# Shaping a nanobody against an ester cyclase

The starting design is a nanobody (VHH) that lies across a set of strands and a neighbouring helical surface on an ester cyclase from Natrialbaceae.

Target sequence: MDEDMTFSDPLTEVEGLDDYKDLMRGRLSALPDTDAEFHEIVAEDDVVVVHFTYRGTHEGEYKGIEPTGNKVEGTAVMIDRLKDGKIVERTEEFDTLSWFQQLGVNPAEI

Starting nanobody: DVQLQESGGGLVQAGGSLRLSCAASGSTYSIILMGWWRQAPGKEREFVARIFARRLTDLADSVKGRFTISIDSAENTLALQMNRLKPEDTAVYYCFAAFLLEYWGQGTQVTVSS

Backbone model:
Amino acid sequence: MDEDMTFSDPLTEVEGLDDYKDLMRGRLSALPDTDAEFHEIVAEDDVVVVHFTYRGTHEGEYKGIEPTGNKVEGTAVMIDRLKDGKIVERTEEFDTLSWFQQLGVNPAEI
Amino acid sequence: DVQLQESGGGLVQAGGSLRLSCAASGSTYSIILMGWWRQAPGKEREFVARIFARRLTDLADSVKGRFTISIDSAENTLALQMNRLKPEDTAVYYCFAAFLLEYWGQGTQVTVSS
């Protein structure tokens, strides 16, 4: 991954590899059993697109939400742009409504 | 957590072949990217080869036509077949795996003598 990479998802935008790593460590701390099942993978030029199912158990604090013990599962799309063999841009898209509902949060209260 | 263990390094004559292996253990079913990087003495670490989602391969220009990357899906074992080795290929070869985070092996030495 490039030191100046960018990352975005529906909740967060990050610039720089160190901030990206902090974001992912926070996510993995909240759902330490995070896992993904890969479905479709498409590549063209410098872009790779992956459709996958994510799974995890909410065992740590996530964005101010105390652990619920709930199991979560959903689908996501990850879009990576590459340069010189390194990821320079990563975008993730997923259903935030379903995500928060599975964490036991009313999306209207966020 | 993912642990990576390289094997297959050693000393070989120029023009010879070596096959490196990297065994992955731990939470390995979520890894989308695996590959090889190398670092020669006094140089920066450089990209050698990678495989995306067990399917899409990419190699550095300096090794195209000589090296082949593959993965054994049953074992989560990454391989690098290195043919027509040159003294310039002498380096420590690191196994690399990624999804959300990056994981690195401890490295295996490859030495190509004239």
């Amino acid at each position: 991954m490039d030191e100046d990479m960018t990352f975005s998802d529906p909740l967060t935008e990050v610039e720089g590899l160190d901030d990206y790593k902090d974001l992912m460590r926070g996510r993995l701390s909240a759902l330490p059993d995070t896992d993904a099942e890969f479905h479709e993978i498409v590549a063209e030029d410098d872009v790779v697109v992956v459709h996958f199912t994510y799974r995890g158990t909410h065992e740590g604090e996530y964005k101010g939400i105390e652990p619920t013990g709930n199991k979560v599962e959903g689908t996501a799309v990850m879009i990576d742009r590459l340069k010189d063999g390194k990821i320079v841009e990563r975008t993730e898209e997923f259903d935030t409504l379903s995500w928060f509902q599975q964490l036991g949060v009313n999306p209207a209260e966020i | 957590d993912v642990q990576l263990q390289e094997s297959g390094g050693g000393l070989v004559q120029a023009g010879g072949s070596l096959r490196l292996s990297c065994a992955a253990s731990g939470s390995t079913y979520s890894i989308i990217l695996m590959g090889w990087w190398r670092q020669a003495p006094g140089k920066e670490r450089e990209f050698v080869a990678r495989i995306f989602a067990r399917r899409l391969t990419d190699l550095a220009d300096s090794v195209k036509g000589r090296f082949t990357i593959s993965i054994d899906s049953a074992e989560n074992t990454l391989a690098l077949q290195m043919n027509r080795l040159k003294p310039e290929d002498t380096a420590v070869y690191y196994c690399f795996a990624a999804f959300l985070l990056e994981y690195w092996g401890q490295g295996t030495q490859v030495t190509v003598s004239s």

Residues are numbered sequentially along each chain, not by an antibody scheme. The structures and binding effects described here, however plausible, are computed rather than measured.

In CDR3, the binder's F99 rests among the target's strand residues A36, F38, F52 and M78. Its L100 and L101 lie against the helical residues M24 and L28, and its E102 reaches target M1. CDR1 meets the target's D35, F38 and V50, while CDR2 covers its I41, A43, L82 and G85. Each variant is built on the baseline, the best design so far, and compared with it.

## 1. A53L

The A53L variant shows essentially unchanged predicted binding. In CDR2, alanine touches target I41, and the longer leucine also reaches target F38. Binder F52 picks up I41 too, but binder I32 loses target V50. The gains and the loss may offset each other, and the baseline keeps alanine.

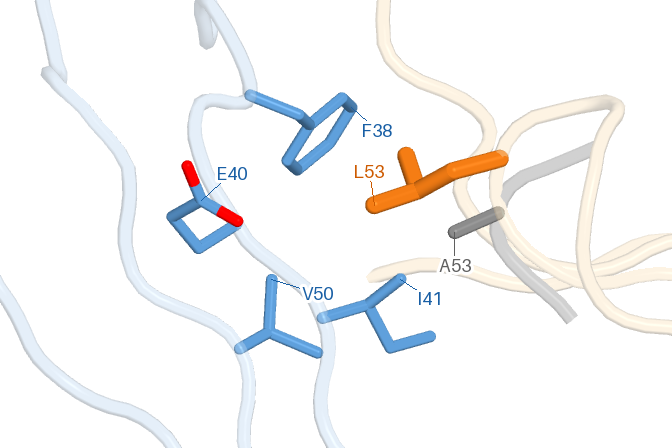
The A53L change beside target F38, E40, I41 and V50, with the old side chain gray, the new one orange and target residues blue. Throughout, dashed lines are the polar contacts of just the one model drawn; the discussion ignores those that don't recur across predictions.

## 2. L101N

For the L101N variant, the predicted strength of binding shrinks. This CDR3 leucine lies against the target's helical K21, M24 and L28, a surface that offers mostly hydrocarbon. Asparagine is shorter and polar, and probably covers it poorly. The variant has no reliable modelled position on the target, so its contacts are unknown. Leucine stays.

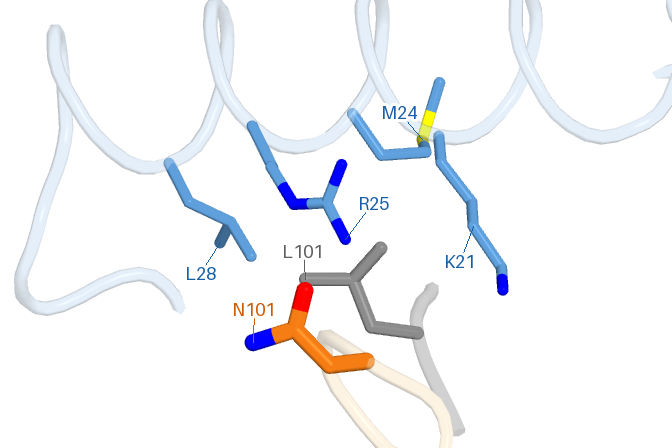
The L101N variant laid onto the earlier design's pose, near target K21, M24, R25 and L28.

## 3. F52Y

After F52Y, the binder is expected to hold the target more tightly than the baseline does. The CDR2 phenylalanine touches target L82. Tyrosine keeps that contact, adds target V48 and V50, and hydrogen bonds to target D80. Binder L33 also meets target I87, though binder R50 loses its bond to the target's G85 backbone. A ring with a polar tip seems to suit this nonpolar patch bordered by an acid. F52Y enters the baseline.

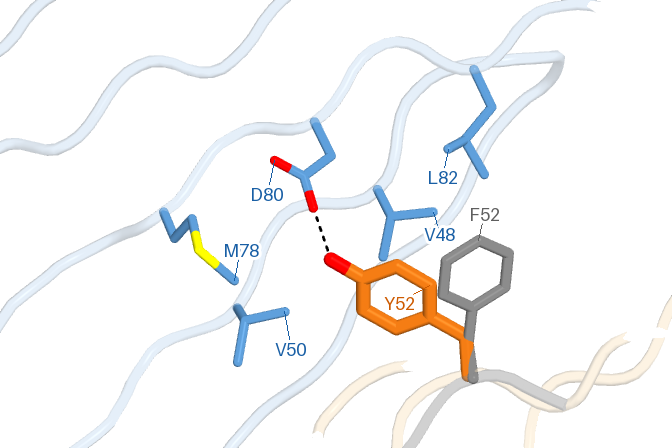
The F52Y change among target V48, V50, M78, D80 and L82.

## 4. L100I

The computed outcome of L100I is a loss of binding. Both isomers at this CDR3 position touch target M24 and L28 and bond through their backbone to target Y20. Elsewhere, binder Y29 gains target D35, while binder R55 loses a hydrogen bond to the target's I41 backbone. The local contacts do not explain the result, and the change is dropped.

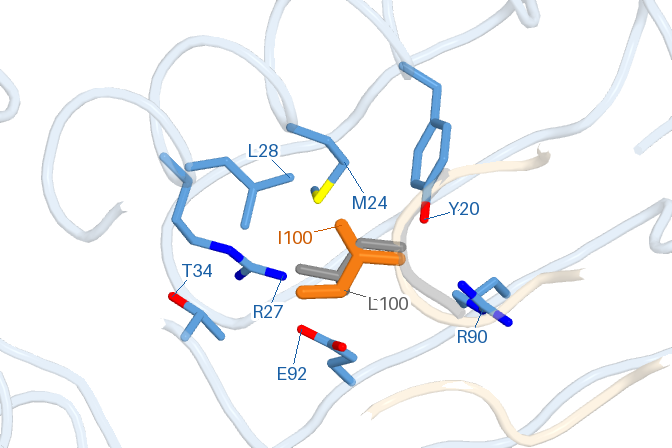
The L100I change with target Y20, M24, R27, L28, T34, R90 and E92.

## 5. S30F

Variant S30F is modelled as a weaker binder. The CDR1 serine hydrogen bonds to target D35. Phenylalanine leans on the target's D35 and A36 but has no hydroxyl to offer. A nonpolar ring is probably a poor substitute for a small hydrogen bond donor beside a carboxylate, and serine remains.

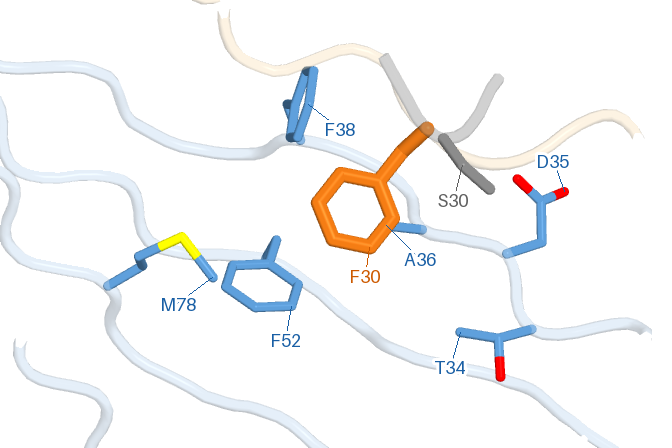
The S30F change near target T34, D35, A36, F38, F52 and M78.

## 6. E102V

The E102V variant shows reduced predicted binding. In CDR3, glutamate both touches target M1 and hydrogen bonds to its backbone. Valine preserves the touch, but its side chain cannot make the bond, which suggests that the polar interaction is the valuable part. The baseline keeps glutamate.

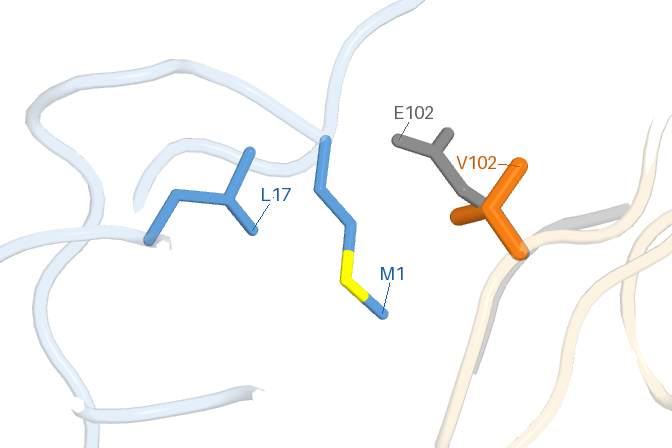
The E102V change beside target M1 and L17.

## 7. L101Q

For the L101Q variant, predicted binding falls sharply. Glutamine is longer than asparagine, yet it too yields no trustworthy arrangement of the complex. Extra reach evidently does not make an amide a substitute for leucine against target K21, M24 and L28, so the nonpolar tip is likely what matters. The change is discarded.

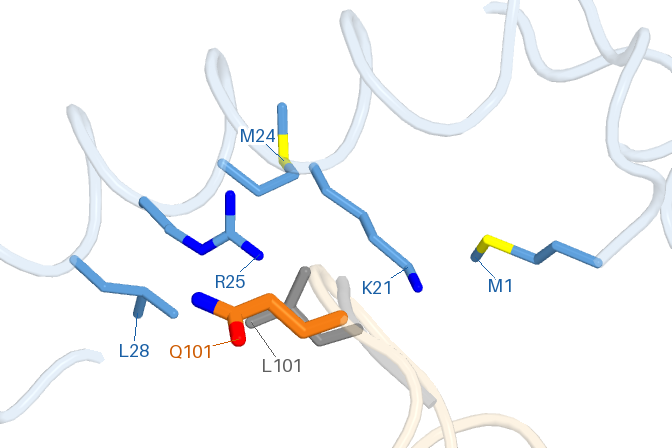
The L101Q change with target M1, K21, M24, R25 and L28.

## 8. F99D

After F99D, the binder is expected to hold the target far more loosely than the baseline does. The CDR3 phenylalanine fills a pocket lined by target A36, F38, F52 and M78, while its backbone bonds to target R90. Aspartate would leave much of that space empty and put a charge among nonpolar groups. No dependable binding geometry emerges, and phenylalanine stays.

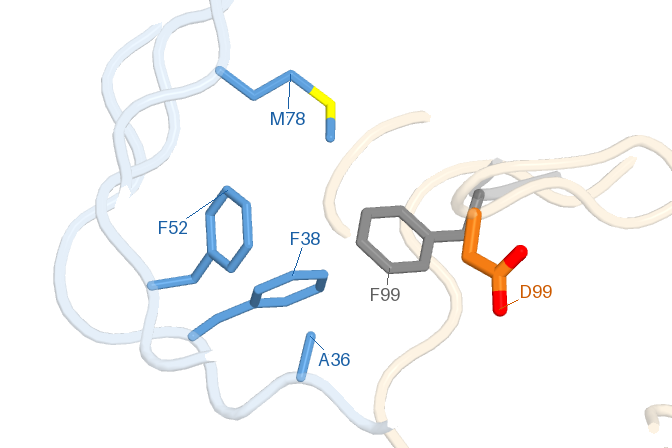
The F99D change among target A36, F38, F52 and M78.

## 9. E102W

The computed effect of E102W is weaker engagement of the target. Tryptophan spreads across target M1, L17, Y20 and K21, but gives up glutamate's bond to the M1 backbone. Binder L33 also loses target I87. As with valine, the missing hydrogen bond is a plausible cause, and broader contact does not make up for it. Glutamate is retained.

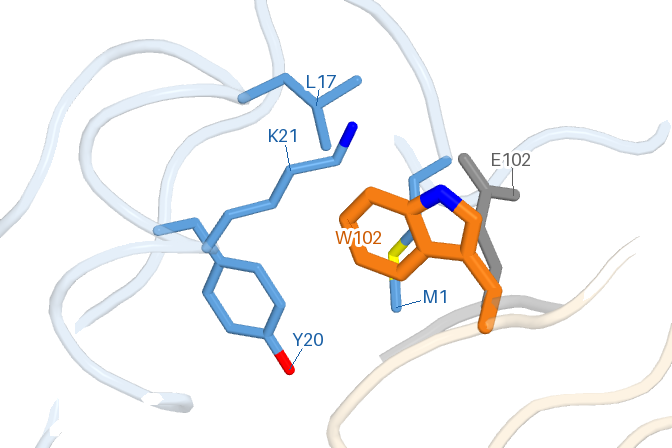
The E102W change against target M1, L17, Y20 and K21.

## 10. Y29S and I32V

The variant with Y29S and I32V is modelled as roughly equivalent to the baseline. In CDR1, tyrosine only grazes target D35, A36 and F38, whereas serine hydrogen bonds to D35. Binder S30, however, loses its own bond to that aspartate, so one donor replaces another. Valine keeps isoleucine's contact with target F38 and adds target M78, while binder L33 loses target I87. The separate effects are unknown, and neither change is kept.

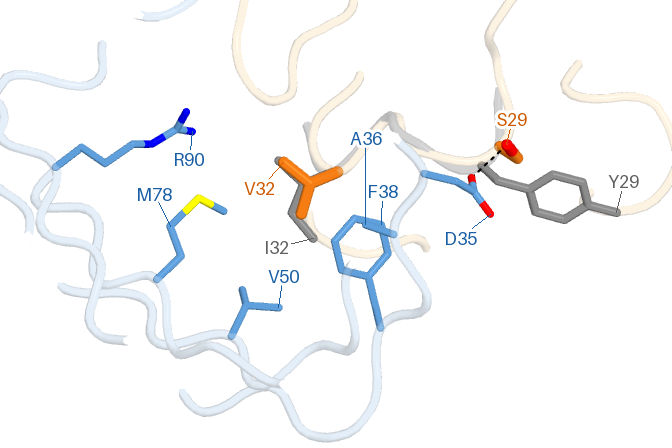
The Y29S and I32V changes with target D35, A36, F38, V50, M78 and R90.

## 11. F99R

The F99R variant shows reduced predicted binding. Arginine retains the backbone bond to target R90 and adds a bond to the target's T34 backbone, but it loses phenylalanine's packing against target A36, F38, F52 and M78. Binder R55 also lets go of the target's I41 backbone. Either charge fares worse than the ring here, pointing to a need for nonpolar bulk. The baseline is unchanged.

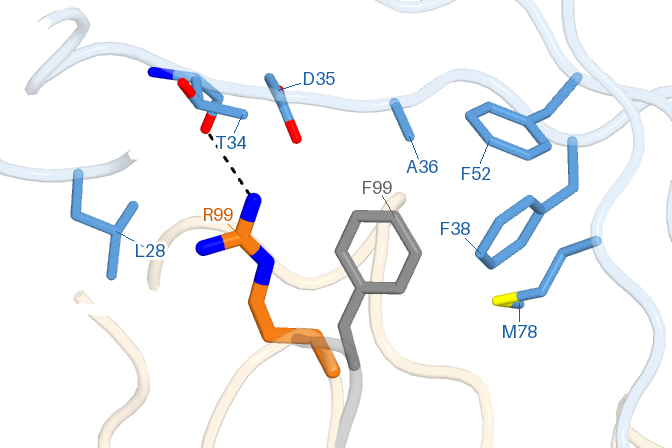
The F99R change near target L28, T34, D35, A36, F38, F52 and M78.

## 12. S30G and L101R

With S30G and L101R together, the predicted strength of binding drops steeply. Glycine removes the hydroxyl that bonds to target D35, and arginine replaces the leucine on target K21, M24 and L28 with a charged group. The complex cannot be modelled with confidence. The result agrees with the earlier changes at both positions but cannot be assigned to either, and both are dropped.

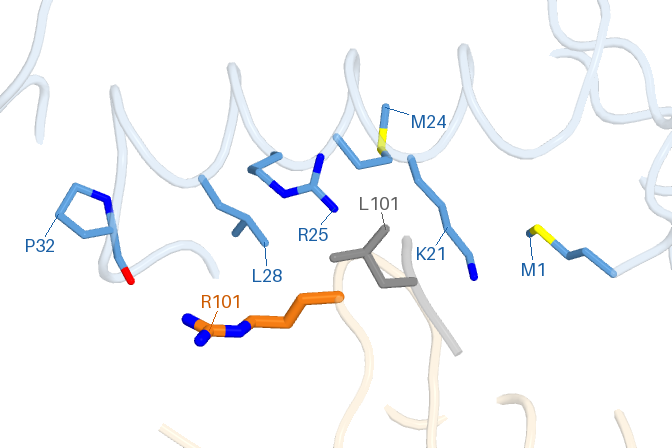
The L101R change with target M1, K21, M24, R25, L28 and P32.

## 13. R54N

After R54N, the binder is expected to grip the target more tightly than the baseline does. The CDR2 arginine has no consistent partner, whereas asparagine touches target I41 and hydrogen bonds to its backbone. A short amide seems well matched to this exposed piece of strand.

The neighbours adjust too. Binder I32 and Y52 gain target I41, and binder R50 recovers its bond to the target's G85 backbone. Binder L33, R50 and Y52 lose contact with target I87, L82 and V50, respectively. R54N is carried forward.

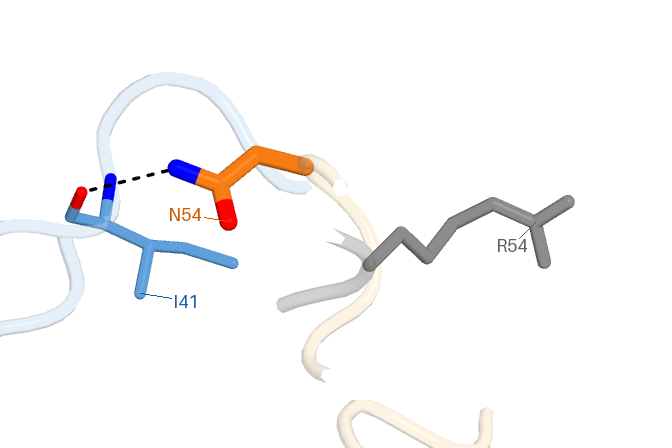
The R54N change beside target I41.

## 14. S30Y

The computed outcome of S30Y is a loss of binding. In the current baseline, serine bonds to target D35 and the target's A36 backbone, and nestles against A36 and target F38. Tyrosine merely brushes target T34, and binder F99 loses A36. Its hydroxyl probably sits too far out to replace serine's. Like phenylalanine, it appears too bulky here, and serine stays.

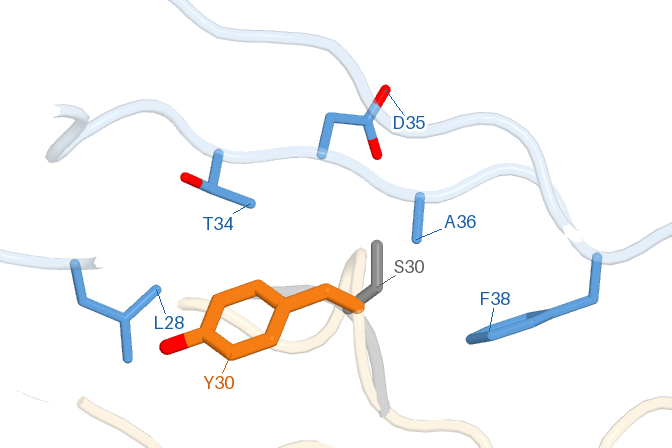
The S30Y change near target L28, T34, D35, A36 and F38.

## 15. I32T and L100F

The variant with I32T and L100F is modelled as a weaker binder. Isoleucine spans target F38, I41 and V50, but the smaller, more polar threonine touches only F38. At position 100, phenylalanine keeps leucine's contact with target M24 and backbone bond to target Y20, and extends to target F52 and M78. Binder F99 gains target V50. The loss in CDR1 may outweigh these additions, but the pair leaves that open. Neither change is adopted.

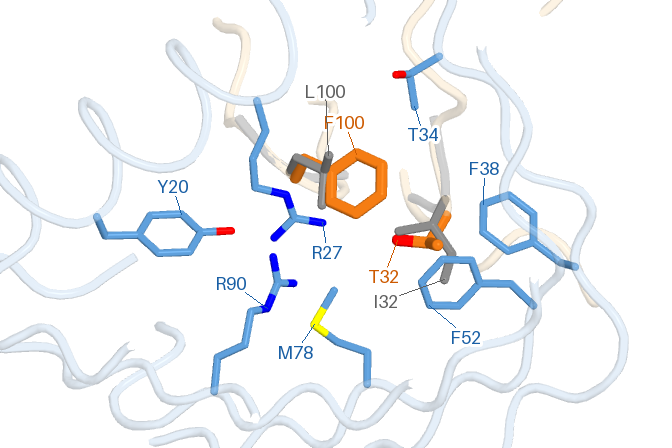
The I32T and L100F changes with target Y20, R27, T34, F38, F52, M78 and R90.

## 16. I32L

The I32L variant shows improved predicted binding. Leucine meets the same target residues as isoleucine, namely F38, I41 and V50, and binder A53 now touches F38 as well. Moving the branch farther from the backbone may give a better fit, though the contacts alone say little about why. I32L joins the baseline.

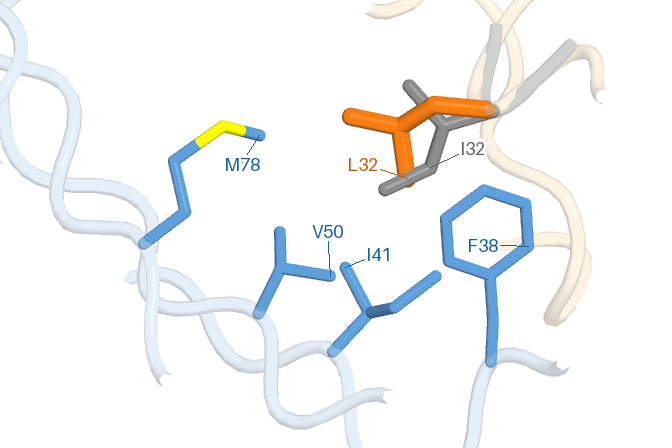
The I32L change among target F38, I41, V50 and M78.

## 17. L32G

For the L32G variant, the predicted strength of binding declines. Without a side chain, position 32 loses target I41 and V50 and scarcely reaches target F38. This single change supports the idea that the patch needs nonpolar cover from CDR1. Leucine is kept.

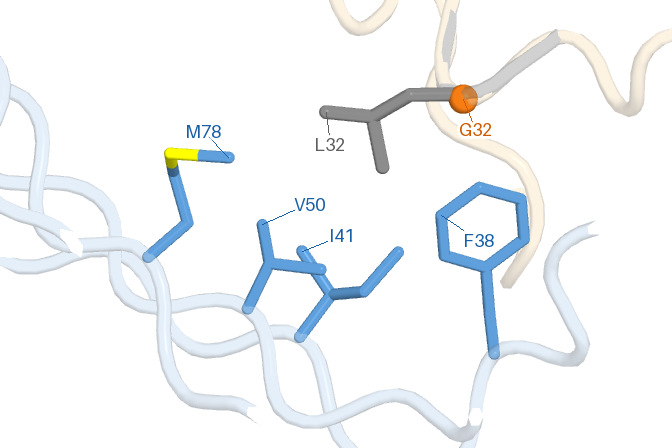
The L32G change with target F38, I41, V50 and M78.

## 18. I31L and L100W

After I31L and L100W, the binder is expected to hold the target more tightly than the baseline does. At CDR1 position 31, either side chain only skims target F38. At position 100, tryptophan keeps the backbone bond to target Y20 and the contact with target M24, adds target L28, T34 and F52, and hydrogen bonds to target E92. Binder S30 gains a backbone bond to target D35 but packs less against target A36.

Tryptophan offers a broad face and a ring NH, a donor that leucine, isoleucine and phenylalanine side chains lack. It is the likelier contributor, although no variant separates it from I31L. Both changes are kept.

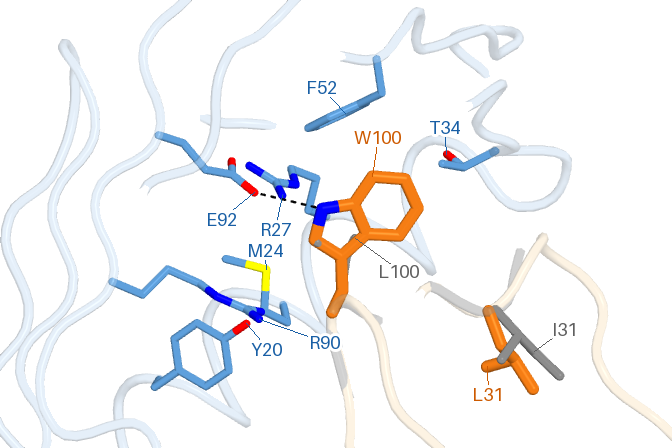
The I31L and L100W changes with target Y20, M24, R27, T34, F52, R90 and E92.

## The final design

The best design carries I31L, I32L, F52Y, R54N and L100W. Its interface is modelled with confidence, and it is predicted to bind far better than the starting nanobody.

Final nanobody: DVQLQESGGGLVQAGGSLRLSCAASGSTYSLLLMGWWRQAPGKEREFVARIYANRLTDLADSVKGRFTISIDSAENTLALQMNRLKPEDTAVYYCFAAFWLEYWGQGTQVTVSS

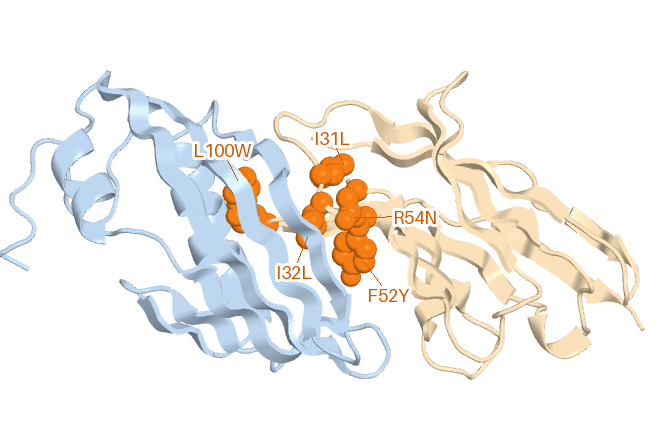
The final complex, with the target pale blue, the binder pale orange and side chains that differ from the start as orange spheres.

## What this target wants from a binder

The predictions favor nonpolar side chains at the heart of the interface: phenylalanine at binder position 99 among target A36, F38, F52 and M78, leucine at 101 on the helical surface, and leucine at 32 over target F38, I41 and V50. Tryptophan at 100, tested only alongside I31L, links helix and strands and reaches target E92. Tyrosine is preferred to phenylalanine at binder position 52, although in the final model it rests on target I41 and V48 and its earlier bond to D80 is not evident.

Around this core, the predictions favor well-placed hydrogen bonds: serine at binder position 30 for target D35 and A36, asparagine at 54 for the target's I41 backbone, and glutamate at 102 for its M1 backbone. They disfavor charge at 99, polar side chains at 101, glycine at 32, aromatic rings at 30 and nonpolar replacements at 102. Added bulk appears to help only where it preserves the interactions a position already supplies.